# Redesigning a minibinder against a YbhB/YbcL family protein

The binder covered a surface made mostly of loops, where tryptophans and tyrosines lay near a proline, several glycines and a few polar side chains. This surface belonged to the target, a YbhB/YbcL family Raf kinase inhibitor-like protein from Actinomycetota. All structures and binding effects described here were computed, and none was measured at the bench.

Target sequence: MDLSSTSITPGSYIAMTHAEPGVGGQNISPELSWTPGPEGTASYTITCFDPDAPTGSGWWHWVVTDIPAEVTSLAEGADLPDGARSWTNDYGYSGWGGPWPPPGPAHHYEFRVFAVGVPRLDVPDDASCASARLTLSFNTLAEAGFTALFANPAS

Starting binder, 74 residues: SYATDEELDNMTLEELRKEVKRYGKKNEKHRKQTLQRIDRLQKMKKSGKDPEAYAMLLEMLVERIKALFKMYGK

Backbone model:
Amino acid sequence: MDLSSTSITPGSYIAMTHAEPGVGGQNISPELSWTPGPEGTASYTITCFDPDAPTGSGWWHWVVTDIPAEVTSLAEGADLPDGARSWTNDYGYSGWGGPWPPPGPAHHYEFRVFAVGVPRLDVPDDASCASARLTLSFNTLAEAGFTALFANPAS
Amino acid sequence: SYATDEELDNMTLEELRKEVKRYGKKNEKHRKQTLQRIDRLQKMKKSGKDPEAYAMLLEMLVERIKALFKMYGK
């Protein structure tokens, strides 16, 4: 199982196009593609998490759960497939919230795909991203990911 | 014209909501996201449970609005 992107080269910097409007970006979600999970995969989950945010708990930029098992990509800026749930990011709105780190060293943005053994996670729609991630950990058959960078241009 | 940065810094959440609703159609995605943030902040304010998180998220909301006005507010 592998995760790739035509929008983001793993290990490279995320383009301003995808950054949060607070830093001057367009807030367009990146394209993501993955190879199929193992036998028993019933859905996929996509996450983007910044562990470097000075919150003690990181920053959830994107969580999409319950992606149908026949879906193995998300187009740049696309609406989510039917059945998928979009979660409230740590900025406080649903869906992709792009990078907006404070001026200083670049932050790491961890993109992950999870092959999930159930078609829908048993977690309420109003739960936190962290709670969804916890439930995800009990249902994951495989995962893959890459890390990318972003630094505030004011650095 | 849009509110100045100083005016925005002194607005209530309801005043900010009114300013955000003035966005044109080309800003509709960003307007919807900003309104969701305001809704979340109103709930946080009513609960009173996390005043430091509220203050930080409010500051980020205002900075996002300033940036959006500079990008799309003409």

The binder met the target with its third and fourth helices. Helix 3 supplied most of the hydrogen bonds, while helix 4 lay across target residues W59, Y91, W100 and P21. Each step altered the incumbent, meaning the best design so far.

Step 1. Judged against the starting design, R to L at position 40 was predicted to diminish binding. On helix 3, the arginine had hydrogen-bonded to the backbone of target N89 and rested on G92. Leucine kept only the G92 contact, and binder R64 lost its hydrogen bond to target Y93. Leucine apparently offered nothing in exchange and was dropped.

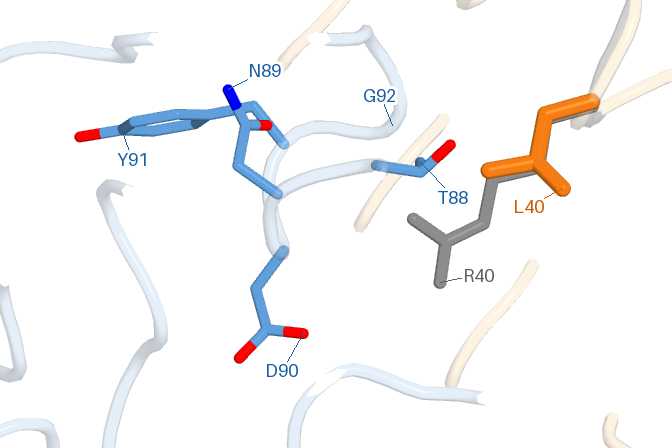
R to L at position 40, with the old side chain gray, the new one orange and target residues T88 to G92 blue. Here and below, any dashes link polar atoms that lie close in one sampled model; the text counts only contacts that most of the models share.

Step 2. After T to S at position 4, the binder was expected to bind about as before. Neither side chain at this loop position made lasting contact with the target, and threonine stayed.

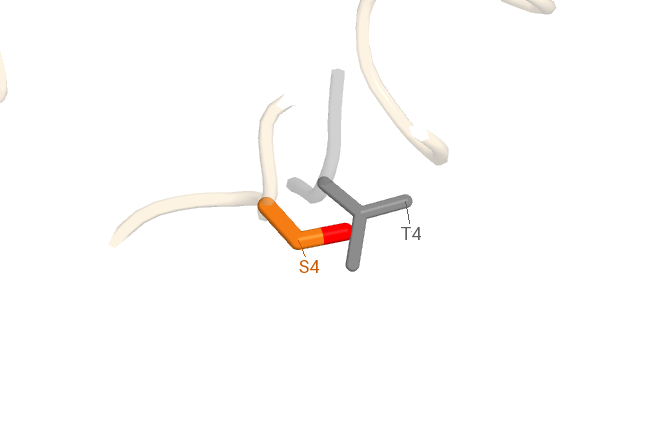
T to S at position 4, with no target residue near enough to draw.

Step 3. The variant with V to I at position 62 and M to Y at position 71 lost a great deal of predicted strength against the incumbent. Both positions lay on helix 4, where V62 had no steady partner and M71 touched target P21 and G24. The variant could not be placed reliably on the target and was discarded. A rigid ring may have fitted poorly where flexible methionine had been, but neither change was tested alone.

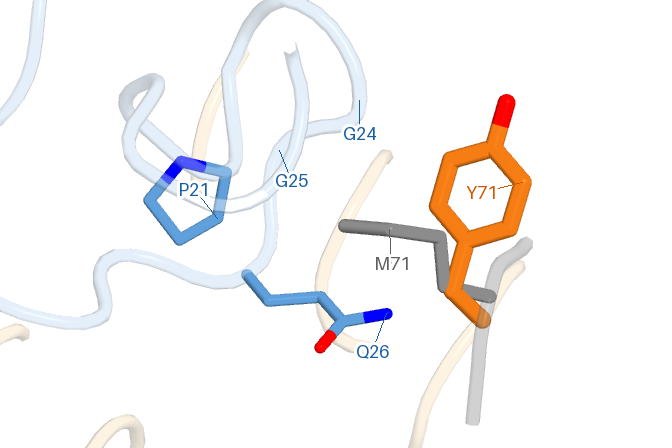
M to Y at position 71, near target P21, G24, G25 and Q26.

Step 4. Compared with the incumbent, R to Y at position 40 improved predicted binding. Tyrosine gave up the bond to target N89 but lay against both T88 and G92, and binder L57 gained contact with target W59. Binder R64 lost its bond to target Y93, as it had with leucine, so a flat ring against this stretch of target plausibly repaid both losses. This variant became the incumbent.

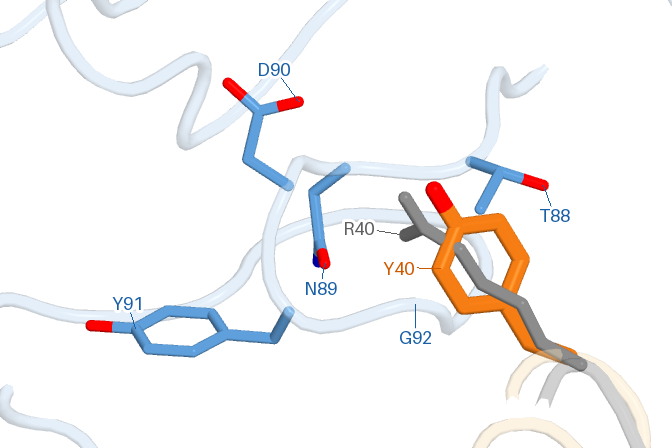
R to Y at position 40, beside target T88 to G92.

Step 5. After R to M at position 64, the modelled binder held on about as well as before. This helix 4 residue exchanged its salt bridge to target E20 and its contact with Y93 for contacts with G22 and W100, while keeping P21. Binder H30 settled against target Q26, and binder K29 lost its hydrogen bond to the backbone of target N27. New packing seemed to balance the lost polar contacts, and arginine stayed.

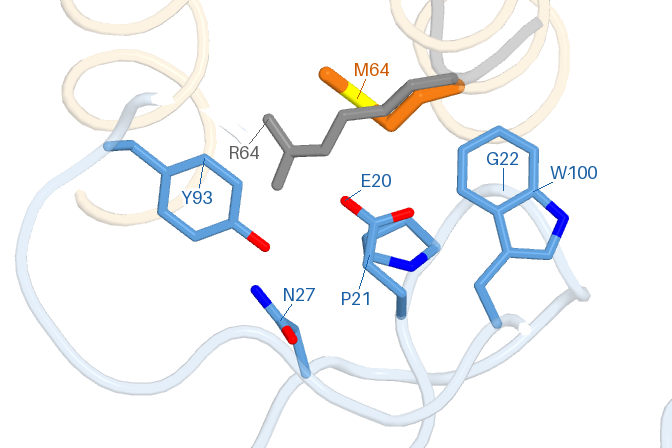
R to M at position 64, among target E20, P21, G22, Y93 and W100.

Step 6. With Q to L at position 33 and L to I at position 68, the computed interaction lost strength. On helix 3, L33 still touched target Y93 but could not reproduce glutamine's hydrogen bond to N27, and binder K29 also let go of that residue. On helix 4, I68 kept the contact with target P21. Either change could have caused the decline, and neither was kept.

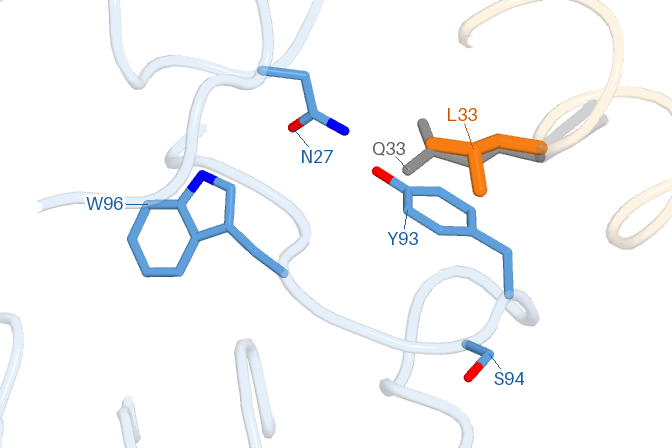
Q to L at position 33, near target N27, Y93, S94 and W96.

Step 7. Judged against the incumbent, Y to H at position 40 left predicted binding essentially unchanged. Histidine rested on target G92 without reaching T88. This suggested that an aromatic ring over the glycine, whose backbone no side chain shields, mattered more than the T88 contact. Tyrosine remained.

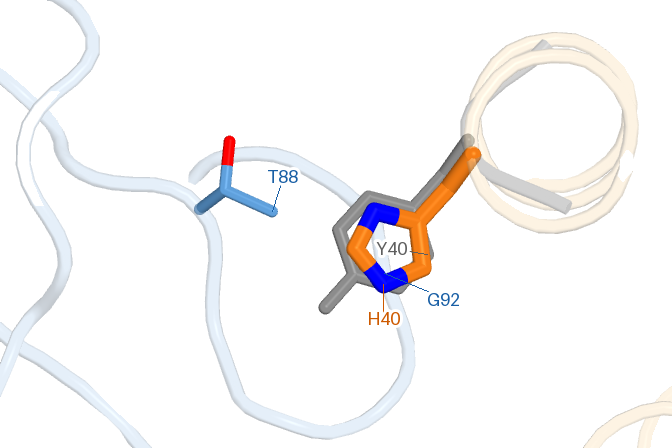
Y to H at position 40, beside target T88 and G92.

Step 8. After Q to I at position 33, the binder was predicted to bind much as before. Isoleucine kept contact with target Y93, although binder R64 lost its own, and both binder positions 29 and 33 lost their bonds to target N27. Those bonds thus looked dispensable here, which pointed to leucine's shape or the position 68 change as the trouble in step 6. Glutamine stayed.

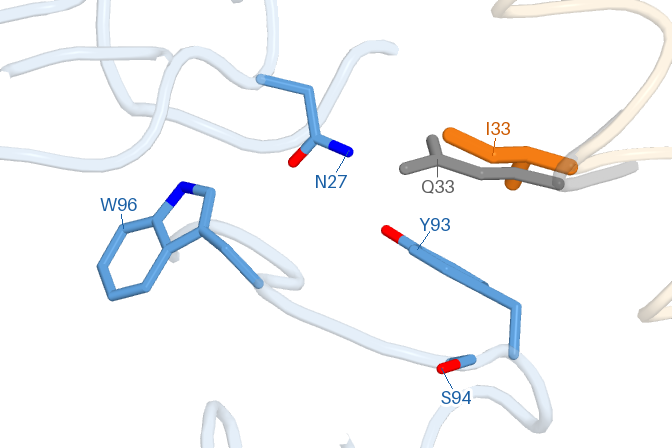
Q to I at position 33, near target N27, Y93, S94 and W96.

Step 9. The variant with E to L at position 63 roughly kept the incumbent's predicted strength. Either side chain leaned from helix 4 onto target W100, though with leucine, binder R64 slipped off target Y93. The contact with tryptophan apparently needed no charge. The change was not adopted.

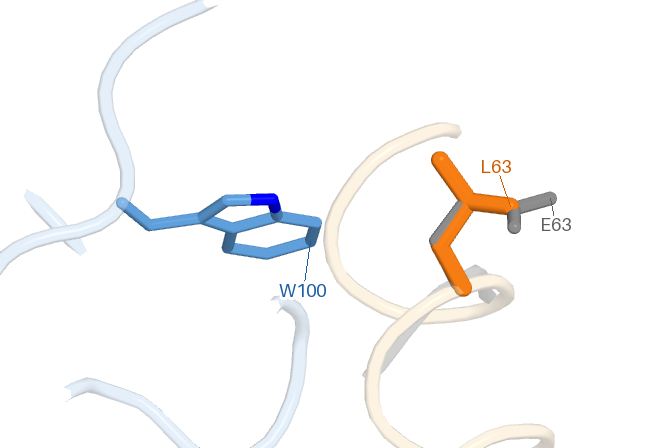
E to L at position 63, beside target W100.

Step 10. Relative to the incumbent, G to P at position 24 made no appreciable difference to computed binding. This binder loop residue had no steady target contact in either form. Binder R64 regained its bond to target Y93 without evident benefit, and glycine was retained.

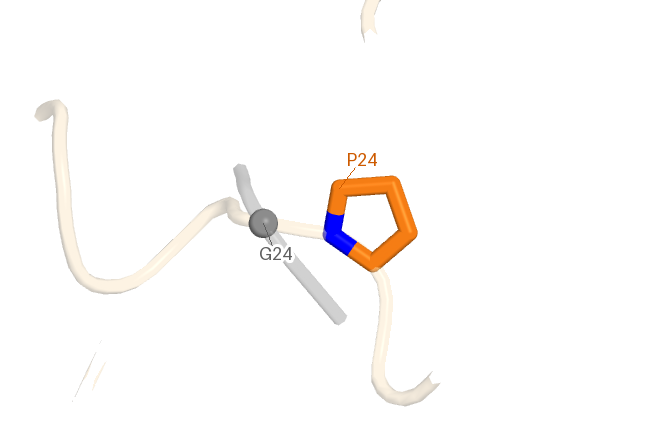
G to P at position 24, with the old binder laid onto the new pose and no target residue near enough to draw.

Step 11. After A to V at position 67, the binder was expected to bind more loosely. Alanine on helix 4 had sat against target G22. Valine reached P21 as well, but binder M71 lost that proline and binder R64 lost target Y93. The branched side chain may have crowded a close approach, and it was rejected.

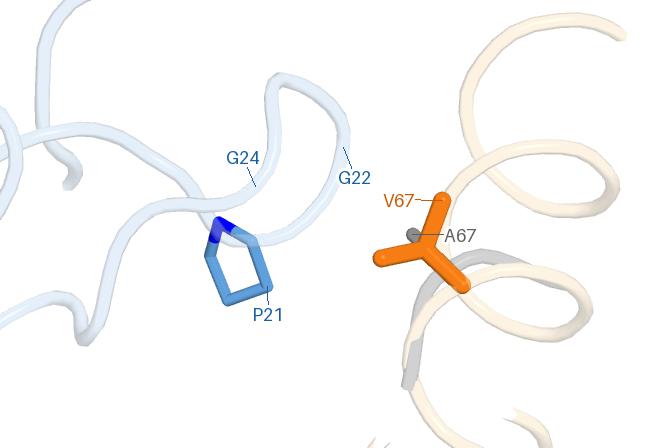
A to V at position 67, facing target P21, G22 and G24.

Step 12. With A to G at position 67, the modelled interaction became far weaker. Glycine lost target G22 and only grazed P21. Binder M71 came away from target P21 and G24, and binder K29 from target N27, although binder R64 bonded to target Y93. Glycine probably left a gap and may have loosened the helix. Alanine stayed, its methyl group apparently well matched to the space.

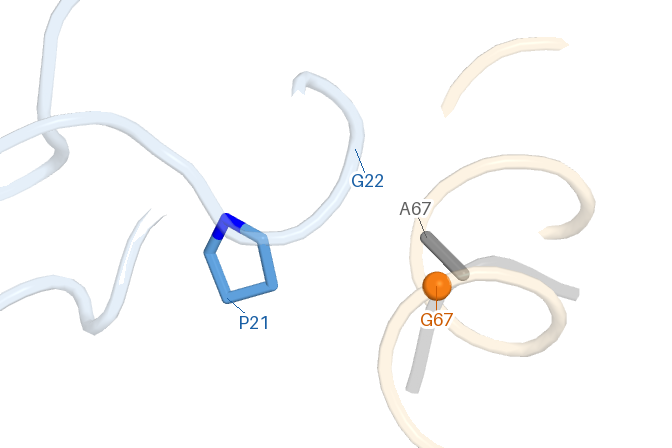
A to G at position 67, facing target P21 and G22.

Step 13. Judged against the incumbent, H to Q at position 30 with E to M at position 63 diminished predicted binding. On helix 3, Q30 preserved histidine's hydrogen bond to the backbone of target Q26, while binder M63 still met target W100. Binder K29 lost its bond to target N27 as binder R64 gained one to target Y93. These contacts did not clearly explain the decline, and both changes were dropped.

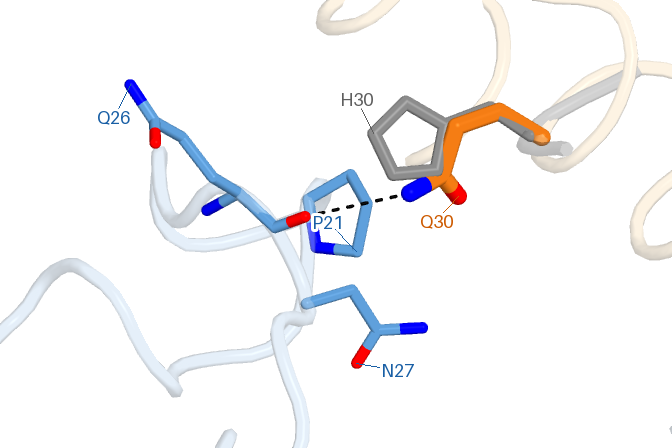
H to Q at position 30, near target P21, Q26 and N27.

Step 14. After K to R at position 29 and H to L at position 30, the binder was predicted to bind more tightly. Lysine had bonded to the backbone of target N27 alone, whereas arginine, with more donor groups, reached that of Q26 too. Leucine traded histidine's bond to target Q26 for nonpolar contact with P21, and binder R64 regained its bond to target Y93. The two helix 3 neighbours may have complemented each other, but their contributions were not separated. Both entered the incumbent.

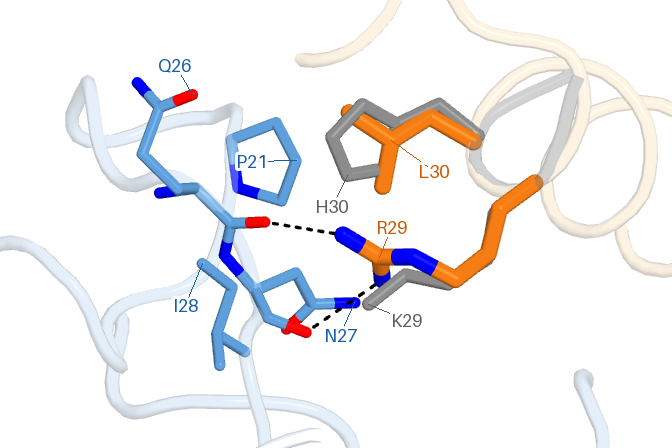
K to R at position 29 and H to L at position 30, near target P21, Q26, N27 and I28.

Step 15. The variant with L to I at position 30 fell far below the new incumbent in predicted strength. Isoleucine still touched target P21, and binder R64 added packing against target E20, so the contacts did not account for the loss. Branching next to the backbone may have suited this helical site poorly. Leucine stayed.

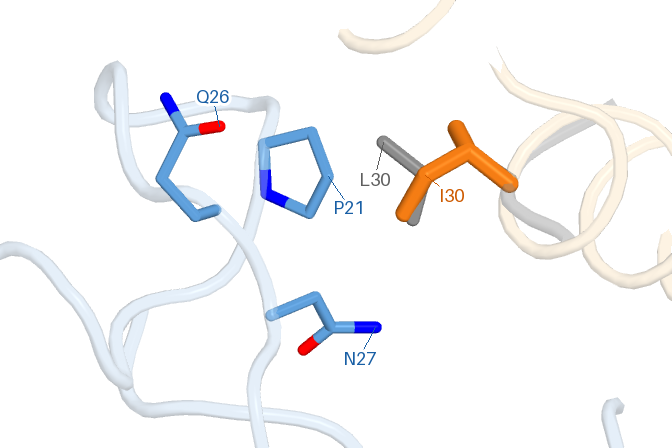
L to I at position 30, near target P21, Q26 and N27.

Step 16. Compared with the incumbent, R to M at position 37 greatly improved predicted binding. From helix 3, arginine had formed a salt bridge with target E20, bonded to the backbone of Y91 and lain against Y91 and Y93. Methionine kept only Y93, while binder L57 gained contact with target Y91. Burying a charge means stripping away water, and arginine's polar contacts may not have repaid that cost, especially with binder R64 already paired with target E20. Methionine was carried forward.

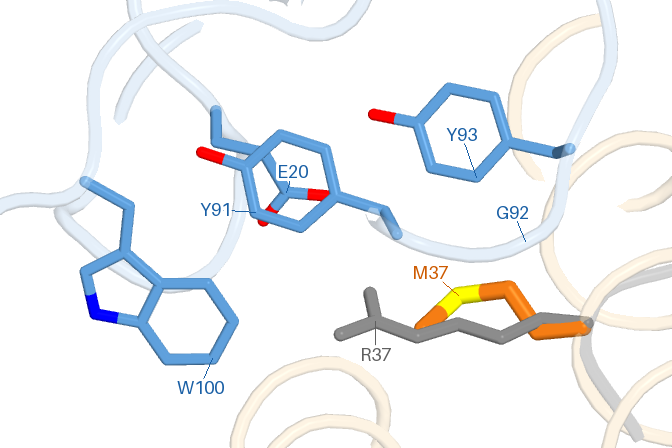
R to M at position 37, among target E20, Y91, G92, Y93 and W100.

Step 17. After Q to W at position 33, the binder was expected to bind far more loosely. Tryptophan pressed against target N27 and Y93 without glutamine's hydrogen bond. Binder R29 lost its backbone bonds to target Q26 and N27, and binder L57 lost target Y91. Since isoleucine had been tolerated in an earlier incumbent, bulk seemed a likelier cause than lost polarity. Glutamine stayed.

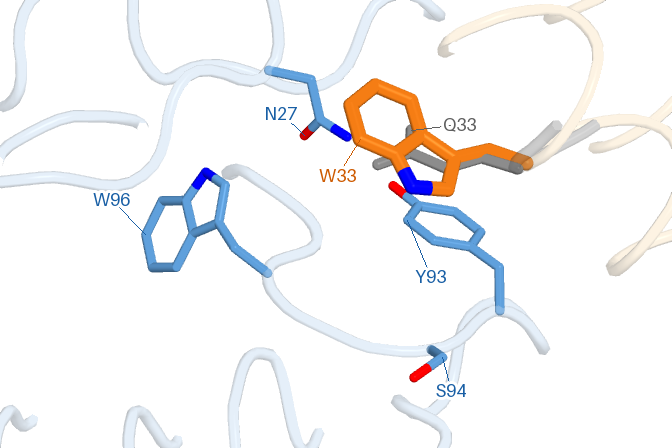
Q to W at position 33, near target N27, Y93, S94 and W96.

The best design came from step 16 and combined K to R at position 29, H to L at position 30, R to M at position 37 and R to Y at position 40. Its interface was modelled with confidence, and it was predicted to bind far better than the starting design.

Final sequence: SYATDEELDNMTLEELRKEVKRYGKKNERLRKQTLQMIDYLQKMKKSGKDPEAYAMLLEMLVERIKALFKMYGK

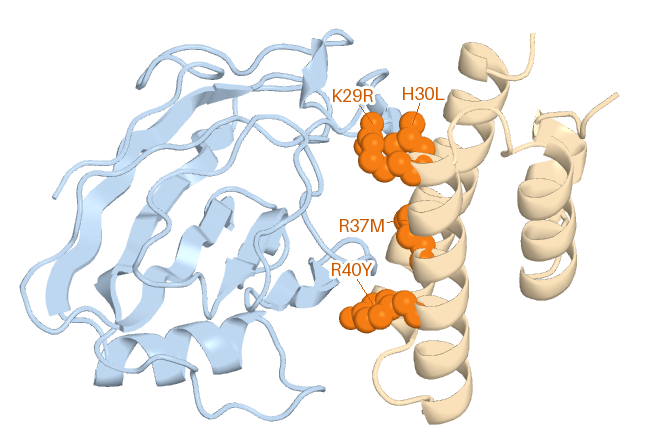
The final complex, with the target pale blue, the binder pale orange and side chains that differ from the start as orange spheres.

On binder helix 3, the predictions favored an aromatic ring at position 40 over target G92, methionine at 37 against target Y93, and the pairing of arginine at 29 with leucine at 30 to engage the target's Q26 and N27 backbone and P21. On helix 4, they favored alanine at 67 opposite target G22, and tolerated leucine at 63 or methionine at 64. Nonpolar binder residues M56, L57 and M60 covered the target's aromatic patch of W59, Y91 and W100, although they were never varied. The predictions argued against leucine at 40, isoleucine at 30, tryptophan at 33, and valine or glycine at 67. Isoleucine at 68 and tyrosine at 71 remained suspect, having been tried only alongside other changes.